Student: What chemical problem does this site pose for a binder?

Tutor: It mixes opposites. The target is a Ribosomal protein eL8/eL30/eS12/Gadd45 domain-containing protein from Eubacteriales, and the surface in question sets acidic glutamates and a few basic residues beside greasy leucines, a proline, and small alanines and glycines. A binder has to satisfy the charges while covering the nonpolar parts, and the loops also offer backbone groups for hydrogen bonds.

Student: The binder is a nanobody, so its three CDR loops do most of that work. Here are the two chains, each numbered sequentially.

Target: MNEKERLLSFLGIARRAQKLSMGADAAQEAMQKGKTKLLLLASDLSERSERSARAAAQAASTPVLPAGVTMDEIAFSVGKRTGILAVNDSGFAGKLRAMLEEAAPAGMTEEVDSIDD

Starting nanobody: QVQLQESGGGLVQAGGSLRLSCAASGRTSMIFAMGWFRQAPGKEREFVAAIRWSSSSTKYVDSVKGRFTISRDNSKNTVYLEMNSLKPEDTAVYYCGATISGFTIGTSPEKYDYWGQGTQVTVSS

Structure prediction before any mutation:
């Protein structure tokens, strides 16, 4: 299973656990209520929708990451075509962040340069 | 939607140094990673180095480790490749790539969604 398939499968798990708010309105409501731990944006989200979603996340102090997957790929995984997913659980958010922010451990770390040094 | 422009290529003696730049413009907020690839005549485009935008994680092909350093300046949407101890086998057209559709630093060209036009690096013996 490649990295994209792992991410999408995990989003499906998070949806079934009822830990996702899917779409702009649901995500904004969850962020305003302080439930959201991570906001994910589809790679093909419109620029206008992206700006609006990032503004809402900033107002709620919610971290935002590009998900690296399209709205169609999201639809296949979570059952709704959307470019905006609010992750409302710290455990799921932590694992998604690890998948999205860190290089693949085994294949990537052998060639990591210490740019932080 | 994303435009990439390489610069900094040229002719250099073996053992010399060059610094390549790749400036991204357009809708750069969804960039997941940027990287450098190179293509010598008659060969396929091969991975050189890449950097993840959010975590600064890097990856290098073994043949350049210790000699090349990739870095980024997010305020300028620019990635750099500092090339030291250059060898004739480093001679190639160097291409900058960006991906918005991956989750990890990819080493295959098909993982990258946008490409620059390339900059020639020639290392003479």
């Amino acid at each position: 299973m490649n990295e994209k398939e792992r991410l999408l499968s995990f989003l499906g798990i998070a949806r079934r656990a009822q830990k996702l708010s899917m779409g702009a309105d649901a995500a904004q409501e969850a962020m305003q209520k302080g439930k959201t731990k991570l906001l994910l944006l589809a790679s093909d989200l419109s620029e206008r929708s992206e700006r609006s979603a990032r503004a809402a996340a900033q107002a709620a102090s919610t971290p935002v990451l590009p998900a690296g997957v399209t709205m169609d790929e999201i639809a296949f995984s979570v059952g709704k075509r959307t470019g905006i997913l609010a992750v409302n659980d710290s455990g799921f958010a932590g694992k998604l962040r690890a998948m999205l922010e860190e290089a693949a451990p085994a294949g990537m770390t052998e060639e990591v340069d210490s740019i932080d040094d | 939607q994303v435009q990439l422009q390489e610069s900094g290529g040229g002719l250099v003696q073996a053992g010399g140094s060059l610094r390549l730049s790749c400036a991204a413009s357009g809708r750069t907020s969804m960039i997941f990673a940027m990287g450098w690839f190179r293509q010598a005549p008659g060969k396929e485009r091969e991975f050189v180095a890449a950097i993840r935008w959010s975590s600064s994680s890097t990856k290098y092909v073994d043949s350049v480790k210790g000699r090349f350093t990739i870095s980024r300046d997010n305020s300028k949407n620019t990635v750099y490749l500092e090339m030291n101890s250059l060898k004739p086998e480093d001679t190639a057209v160097y291409y900058c790539g960006a991906t918005i559709s991956g989750f990890t630093i990819g080493t295959s060209p098909e993982k990258y969604d946008y490409w620059g036009q390339g900059t020639q690096v020639t290392v003479s013996s």

Tutor: One caution: every structure and every binding outcome we discuss comes from a prediction model, not from an experiment.

Student: Round one has two substitutions, arginine 27 to lysine in CDR1 and serine 56 to glycine in CDR2. Arg27's side chain hydrogen-bonds to the backbone of the target's Leu45 and Ser46, lies against Glu47 and forms a salt bridge with Glu50. Ser56 has no steady contact. Does the pair improve binding, or is it a liability?

Tutor: It's a predicted liability, so the starting design remains the current lead. The model gives no trustworthy placement for either new residue. Lysine keeps the positive charge but has fewer hydrogen-bonding groups than arginine, which may matter here, though the two changes can't be separated.

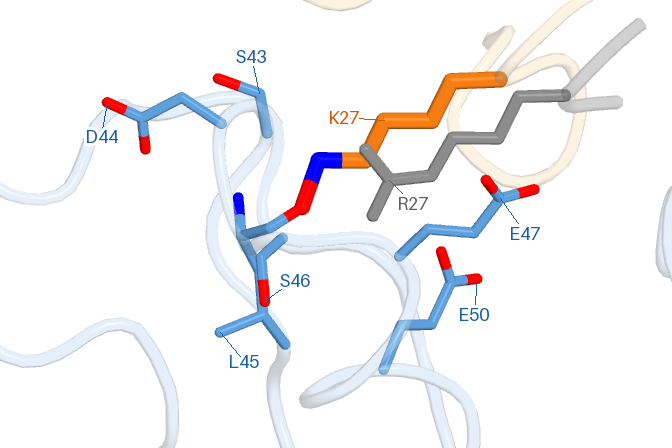
Lysine replacing arginine 27 near target residues Leu45, Ser46, Glu47 and Glu50, with the old side chain gray, the new one orange and the target's residues blue. These views use one predicted model apiece and draw its polar contacts as dashes; the text goes by what most predictions agree on, which may be fewer bonds.

Student: Next, serine 29 to glutamate in CDR1 with glycine 102 to serine in CDR3. Ser29 hydrogen-bonds to the target's Glu50, and its backbone bonds to Arg54. Gly102 only grazes Gly68. Quick q: does this make the binder bind the target better?

Tutor: No, it is predicted to bind worse, and the lead is unchanged. Neither new residue is placed reliably. A plausible reason is charge: glutamate brings a second negative group close to Glu50.

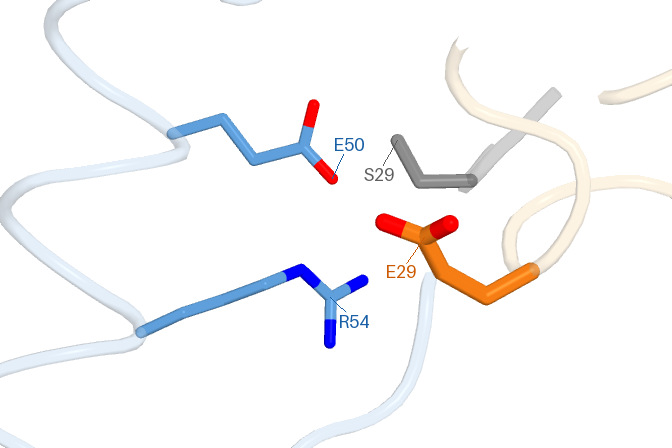
Glutamate replacing serine 29, with target residues Glu50 and Arg54.

Student: Briefly: arginine 27 to tyrosine plus methionine 30 to isoleucine, and binding? Arg27 has the contacts we described, and Met30, also in CDR1, packs against the target's Leu41, Ser43, Glu50 and Pro66.

Tutor: Impairs it, by the model's reckoning, so the lead stays put. Again there is no dependable pose to read contacts from. Tyrosine carries no positive charge to pair with Glu50, a likely part of the loss. Isoleucine's share is unknown.

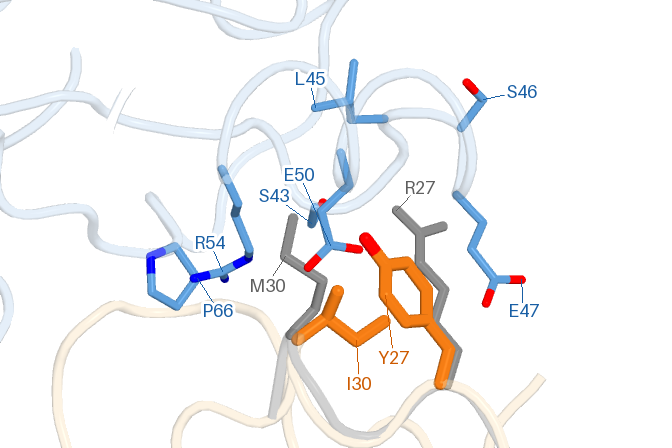
Tyrosine replacing arginine 27 and isoleucine replacing methionine 30, laid onto the earlier design's pose, near target residues Leu45, Glu47, Glu50 and Pro66.

Student: Arginine 27 to lysine returns, now with phenylalanine 103 to isoleucine in CDR3. Phe103 packs against the target's Glu3, Lys4, Leu7 and Leu100. Does this pair improve binding, or is it a liability?

Tutor: A liability, according to the prediction, and the current lead holds. The new contacts can't be read with confidence. Isoleucine is smaller than phenylalanine and probably covers less of that nonpolar surface, but lysine 27 may be just as responsible.

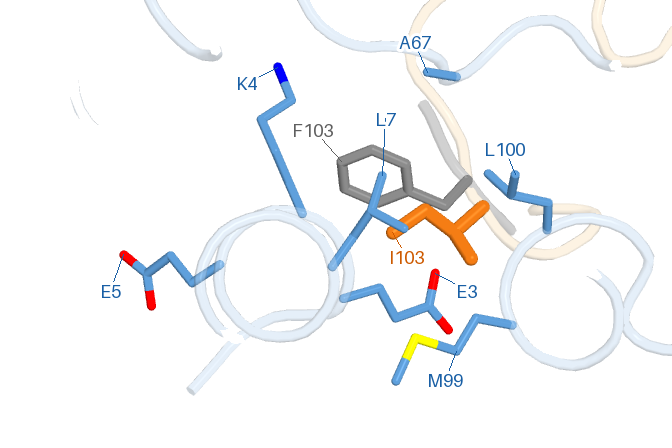
Isoleucine replacing phenylalanine 103, near target residues Glu3, Lys4, Leu7 and Leu100.

Student: Now serine 29 to aspartate with phenylalanine 103 to glycine. So the residue bonded to Glu50 and the one covering Leu7 and Leu100 both change. Quick q: does that make the binder bind better?

Tutor: No, binding is expected to be worse, and the lead survives. The model doesn't settle on a placement for either residue. Aspartate would set like charge near Glu50, and glycine has no side chain to cover the leucines. Either could contribute.

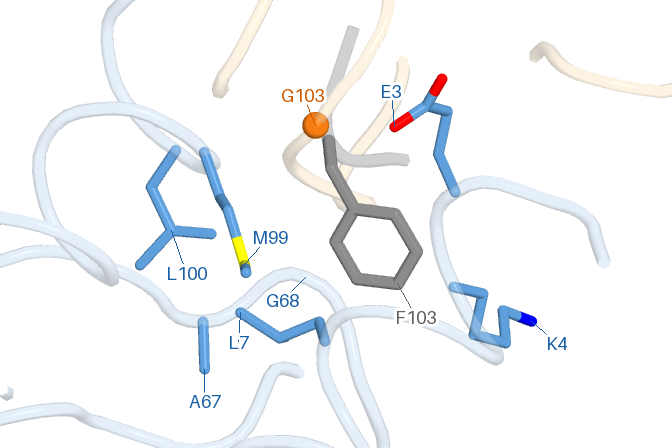
Glycine replacing phenylalanine 103, laid onto the earlier design's pose, near target residues Glu3, Lys4, Leu7 and Leu100.

Student: Briefly: glycine 102 to leucine together with phenylalanine 103 to leucine, and binding? Gly102 just grazes the target's Gly68, while Phe103 has its packing on Glu3, Lys4, Leu7 and Leu100.

Tutor: Improves it, in the prediction, and both substitutions carry forward into a new current lead. The pose shifts. Leu102 now packs on Glu3, Lys4, Leu7 and Gly68, and its backbone bonds to Gly68's backbone. Leu103 is left with a light touch on Glu3. It looks as if Leu102 takes over much of Phe103's nonpolar role, though the two were only tested together.

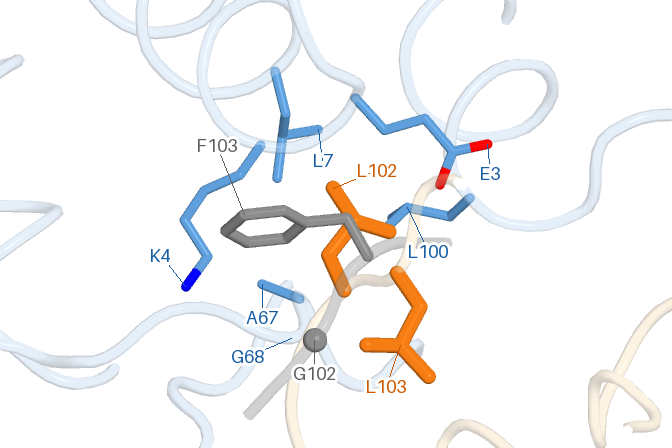
Leucines replacing glycine 102 and phenylalanine 103, with the old binder laid onto the new pose, near target residues Glu3, Lys4, Leu7 and Gly68.

Student: On that lead, serine 29 to tyrosine and threonine 104 to lysine. Ser29 still hydrogen-bonds to Glu50, and Thr104, in CDR3, makes slight contact with the target's Glu3. Does the pair improve binding, or is it a liability?

Tutor: A large liability, as predicted, so neither change is kept. No reliable contacts emerge. Tyrosine is far bulkier than serine and may not fit beside Glu50. Lysine's charge ought to suit Glu3, so charge alone doesn't explain the result.

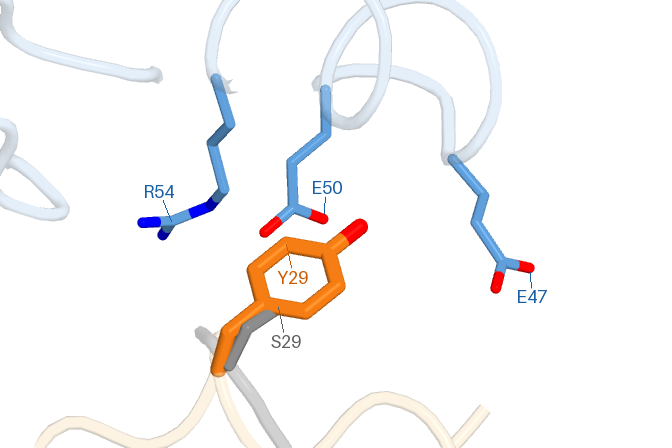
Tyrosine replacing serine 29, laid onto the earlier design's pose, near target residues Glu47, Glu50 and Arg54.

Student: Then serine 29 to glutamate again, this time with leucine 103 to isoleucine. The serine has its bond to Glu50, and Leu103 has that light touch on Glu3. Quick q: is the binder better for it?

Tutor: No, it's predicted to bind far worse, and the lead stands. Neither residue gets a confident position. Leucine and isoleucine are equally greasy and the same size, so the negative charge brought near Glu50 is the easier suspect, though this round doesn't isolate it.

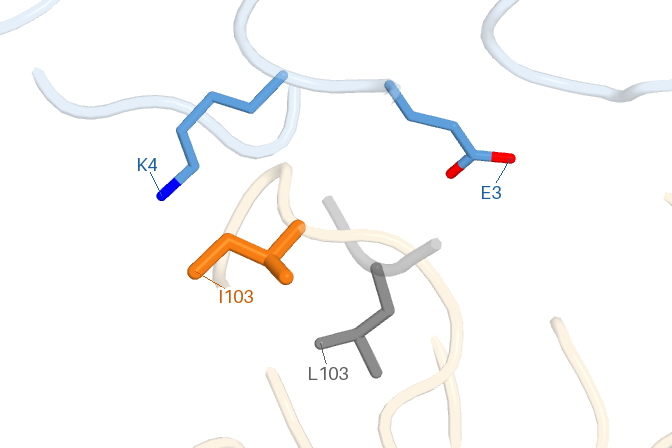
Isoleucine replacing leucine 103, laid onto the earlier design's pose, near target residues Glu3 and Lys4.

Student: Briefly: serine 57 to glycine in CDR2 and serine 101 to threonine in CDR3, and binding? Ser57 lightly meets the target's Glu102, and Ser101 lightly meets Gly68.

Tutor: No real effect expected, so the lead stays as it is. Gly57 brushes Ala103 and Ala104, and Thr101 brushes Lys4 and Gly68. Slight contacts give way to slight contacts, which fits a flat result.

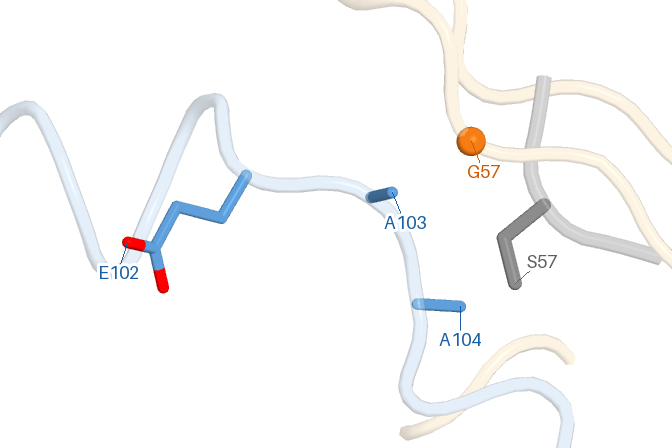
Glycine replacing serine 57, near target residues Glu102, Ala103 and Ala104.

Student: Now phenylalanine 32 to methionine in CDR1 with threonine 104 to serine. Phe32 packs against the target's Leu100, and Thr104 barely reaches Glu3. Does this improve binding, or is it a liability?

Tutor: It improves binding by a large margin in the prediction, and both substitutions join the current lead. Met32 packs on Pro66 and Gly68, and Ser104's backbone hydrogen-bonds to Glu3. Met30 loses its packing on Leu41. Nonpolar methionine suits the proline, but these modest contact changes don't fully explain so large a gain, nor show which substitution drives it.

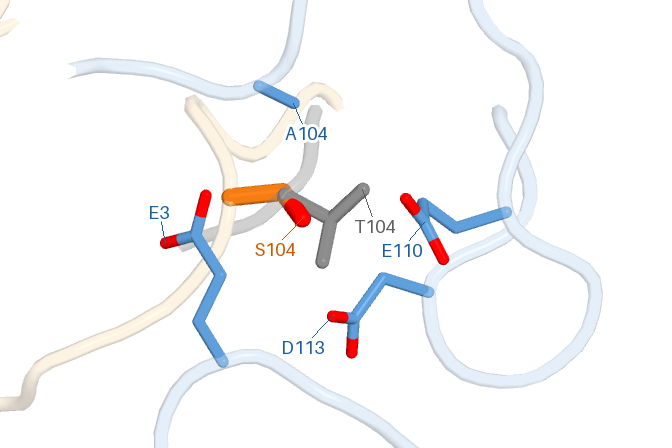
Serine replacing threonine 104, with the old binder laid onto the new pose, near target residues Glu3, Ala104, Glu110 and Asp113.

Student: Arginine 27 to histidine comes next, with isoleucine 105 to proline in CDR3. Arg27 still has its two backbone bonds, its packing on Glu47 and its salt bridge to Glu50. Ile105 has no steady contact. Quick q: does the binder bind better?

Tutor: No, worse, according to the model, and the lead is retained. His27 packs on Glu47 and hydrogen-bonds to Glu50, but the bonds to Leu45 and Ser46 and the salt bridge are gone. Met30 regains Leu41, apparently not enough to compensate. Pro105 also lacks a steady contact. Histidine is mostly uncharged at neutral pH, which probably weakens its hold on the glutamates.

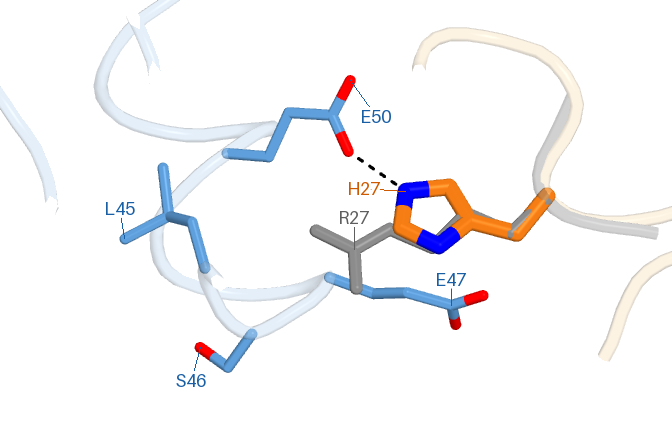
Histidine replacing arginine 27, near target residues Leu45, Ser46, Glu47 and Glu50.

Student: Briefly: arginine 27 to lysine and methionine 30 to leucine, and binding? Met30 currently packs on Glu50 and Pro66, next to Arg27's network.

Tutor: Impairs it badly, the model predicts, and the lead doesn't move. Neither residue is placed with confidence. Leucine is nonpolar like methionine, so lost greasiness is not an obvious cause. Lysine's poorer hydrogen bonding may contribute, but the contacts can't settle it.

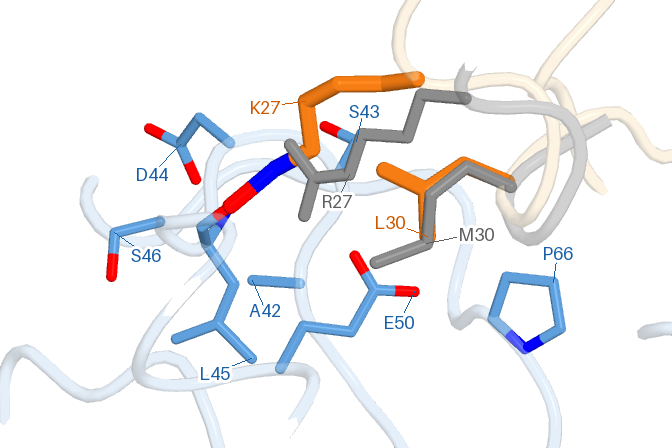
Lysine replacing arginine 27 and leucine replacing methionine 30, near target residues Leu45, Ser46, Glu50 and Pro66.

Student: What about serine 55 to glycine in CDR2 plus leucine 102 to glycine? Ser55's side chain bonds to the backbone of the target's Glu101. Leu102 packs on Glu3, Leu7, Gly68 and Leu100, with its backbone bond to Gly68. Does this improve binding, or is it a liability?

Tutor: Neither; it's predicted to be neutral, and the lead keeps Ser55 and Leu102. The pose shifts. Gly55 only skims Glu101, while Gly102 keeps the backbone bond. Elsewhere Met30 packs on Leu41, Met32 on Ala67 and Leu103 on Glu3. Those gains may offset the lost leucine packing.

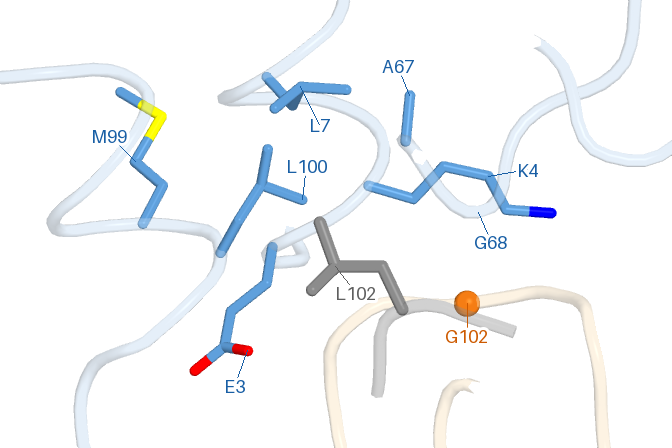
Glycine replacing leucine 102, near target residues Glu3, Leu7, Gly68 and Leu100.

Student: Arginine 27 to histidine again, now with serine 57 to lysine. Ser57 packs on the target's Ala103, and Arg27 has its full set of contacts. Quick q: does the binder do better?

Tutor: No, it's predicted to do worse, and the lead is untouched. The pose shifts: His27 packs on Glu47 and Glu50 and bonds to Glu50, Lys57 packs on Ala103 and bonds to Ala104's backbone, and Met30 reaches Leu41. Even so, arginine's salt bridge and backbone bonds are missing, which likely outweighs the additions.

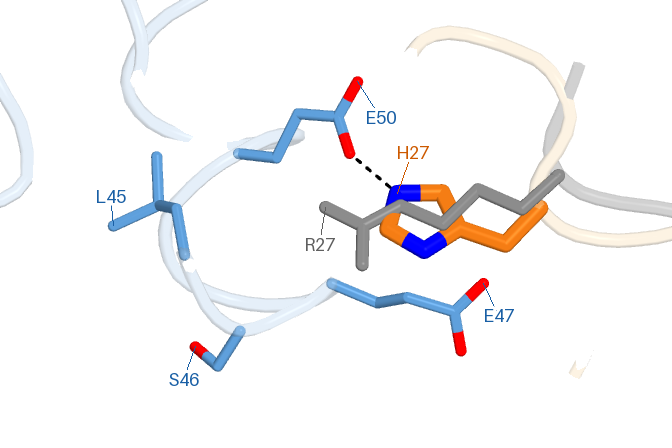
Histidine replacing arginine 27, near target residues Leu45, Ser46, Glu47 and Glu50.

Student: Briefly: serine 54 to phenylalanine and serine 55 to glycine, both in CDR2, and binding? Ser54 grazes the target's Leu100 and Glu101, and Ser55 has the bond to Glu101's backbone.

Tutor: Improves it, by prediction, and both substitutions enter the current lead. Phe54 packs on Leu65 and Pro66, while Gly55 just touches Glu101. A large aromatic side chain suits that nonpolar patch, which probably repays the lost serine bond.

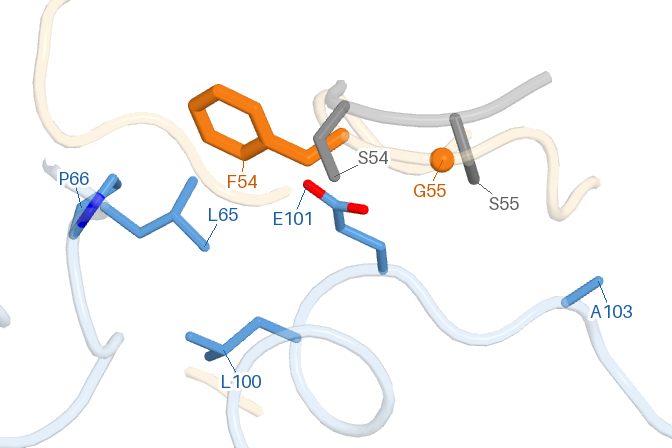
Phenylalanine replacing serine 54 and glycine replacing serine 55, near target residues Leu65, Pro66, Leu100 and Glu101.

Student: With that lead, serine 29 to glutamate and serine 57 to arginine. Ser29 hydrogen-bonds to Glu50, and Ser57 lightly touches Glu102 and Ala103. Does the pair improve binding, or is it a liability?

Tutor: It's a liability, the model says, and neither is kept. Arg57 forms salt bridges with Glu3 and Glu102, yet Glu29 sits near Glu50 with like charge while packing on Arg54, and Ile100 loses Ser43. The repulsion at Glu50 may cost more than the new salt bridges return.

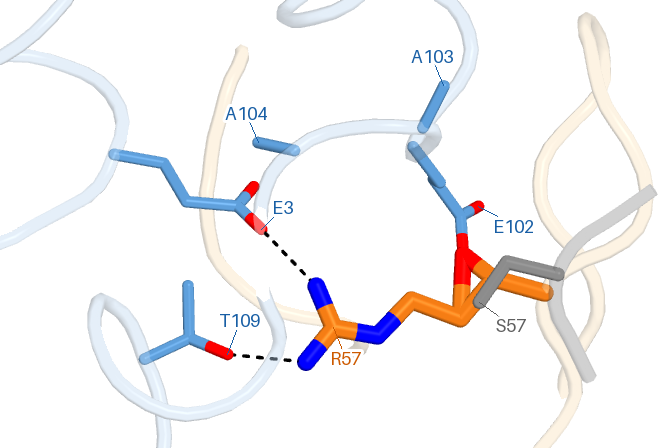
Arginine replacing serine 57, near target residues Glu3, Glu102, Ala103 and Ala104.

Student: So which design finishes as the overall best?

Tutor: The lead from the phenylalanine 54 and glycine 55 round. It differs from the start by Met32, Phe54, Gly55, Leu102, Leu103 and Ser104, and is predicted to bind far better, with a confident modelled interface.

Final nanobody: QVQLQESGGGLVQAGGSLRLSCAASGRTSMIMAMGWFRQAPGKEREFVAAIRWFGSSTKYVDSVKGRFTISRDNSKNTVYLEMNSLKPEDTAVYYCGATISLLSIGTSPEKYDYWGQGTQVTVSS

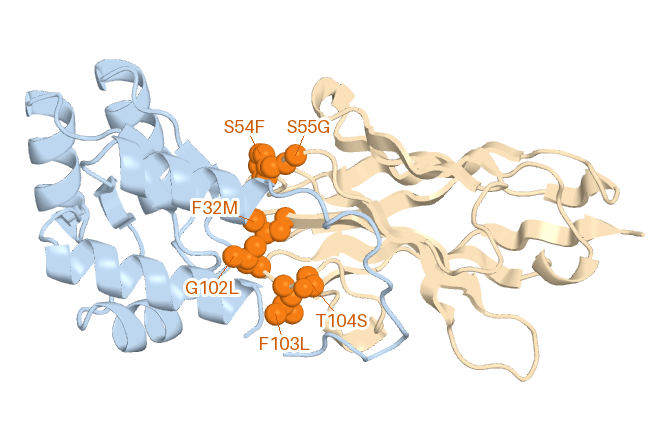
The whole final complex, with the target pale blue, the binder pale orange and the side chains that differ from the start shown as orange spheres.

Student: What does this target want from a binder, then?

Tutor: The predictions favor arginine at 27, where one side chain serves Glu47, Glu50 and the backbone of Leu45 and Ser46. Lysine, tyrosine and histidine all appear in losing rounds, though always with a partner change. At 29 they favor small, neutral serine beside Glu50; the acids and tyrosine fare badly, with the same caveat.

Student: And the greasy parts?

Tutor: They favor nonpolar side chains: Met30 and Met32 around Pro66, Phe54 on Leu65 and Pro66, and Leu102 on Leu7 and Leu100. Leu102 isn't proven essential, since glycine there came out neutral alongside glycine 55. The alternatives at 30 were only tried with a changed Arg27, so they remain unresolved.

Student: Which polar contacts complete the picture?

Tutor: In the final model, Arg52 forms a salt bridge with Glu3 and bonds to Glu102's backbone, Ser101 bonds to Lys4, and Ser104's backbone bonds to Glu3. What to avoid is negative charge near Glu50, or giving up Arg27's network for contacts elsewhere. Added charge at 57 makes new contacts, but no round containing it is predicted to help.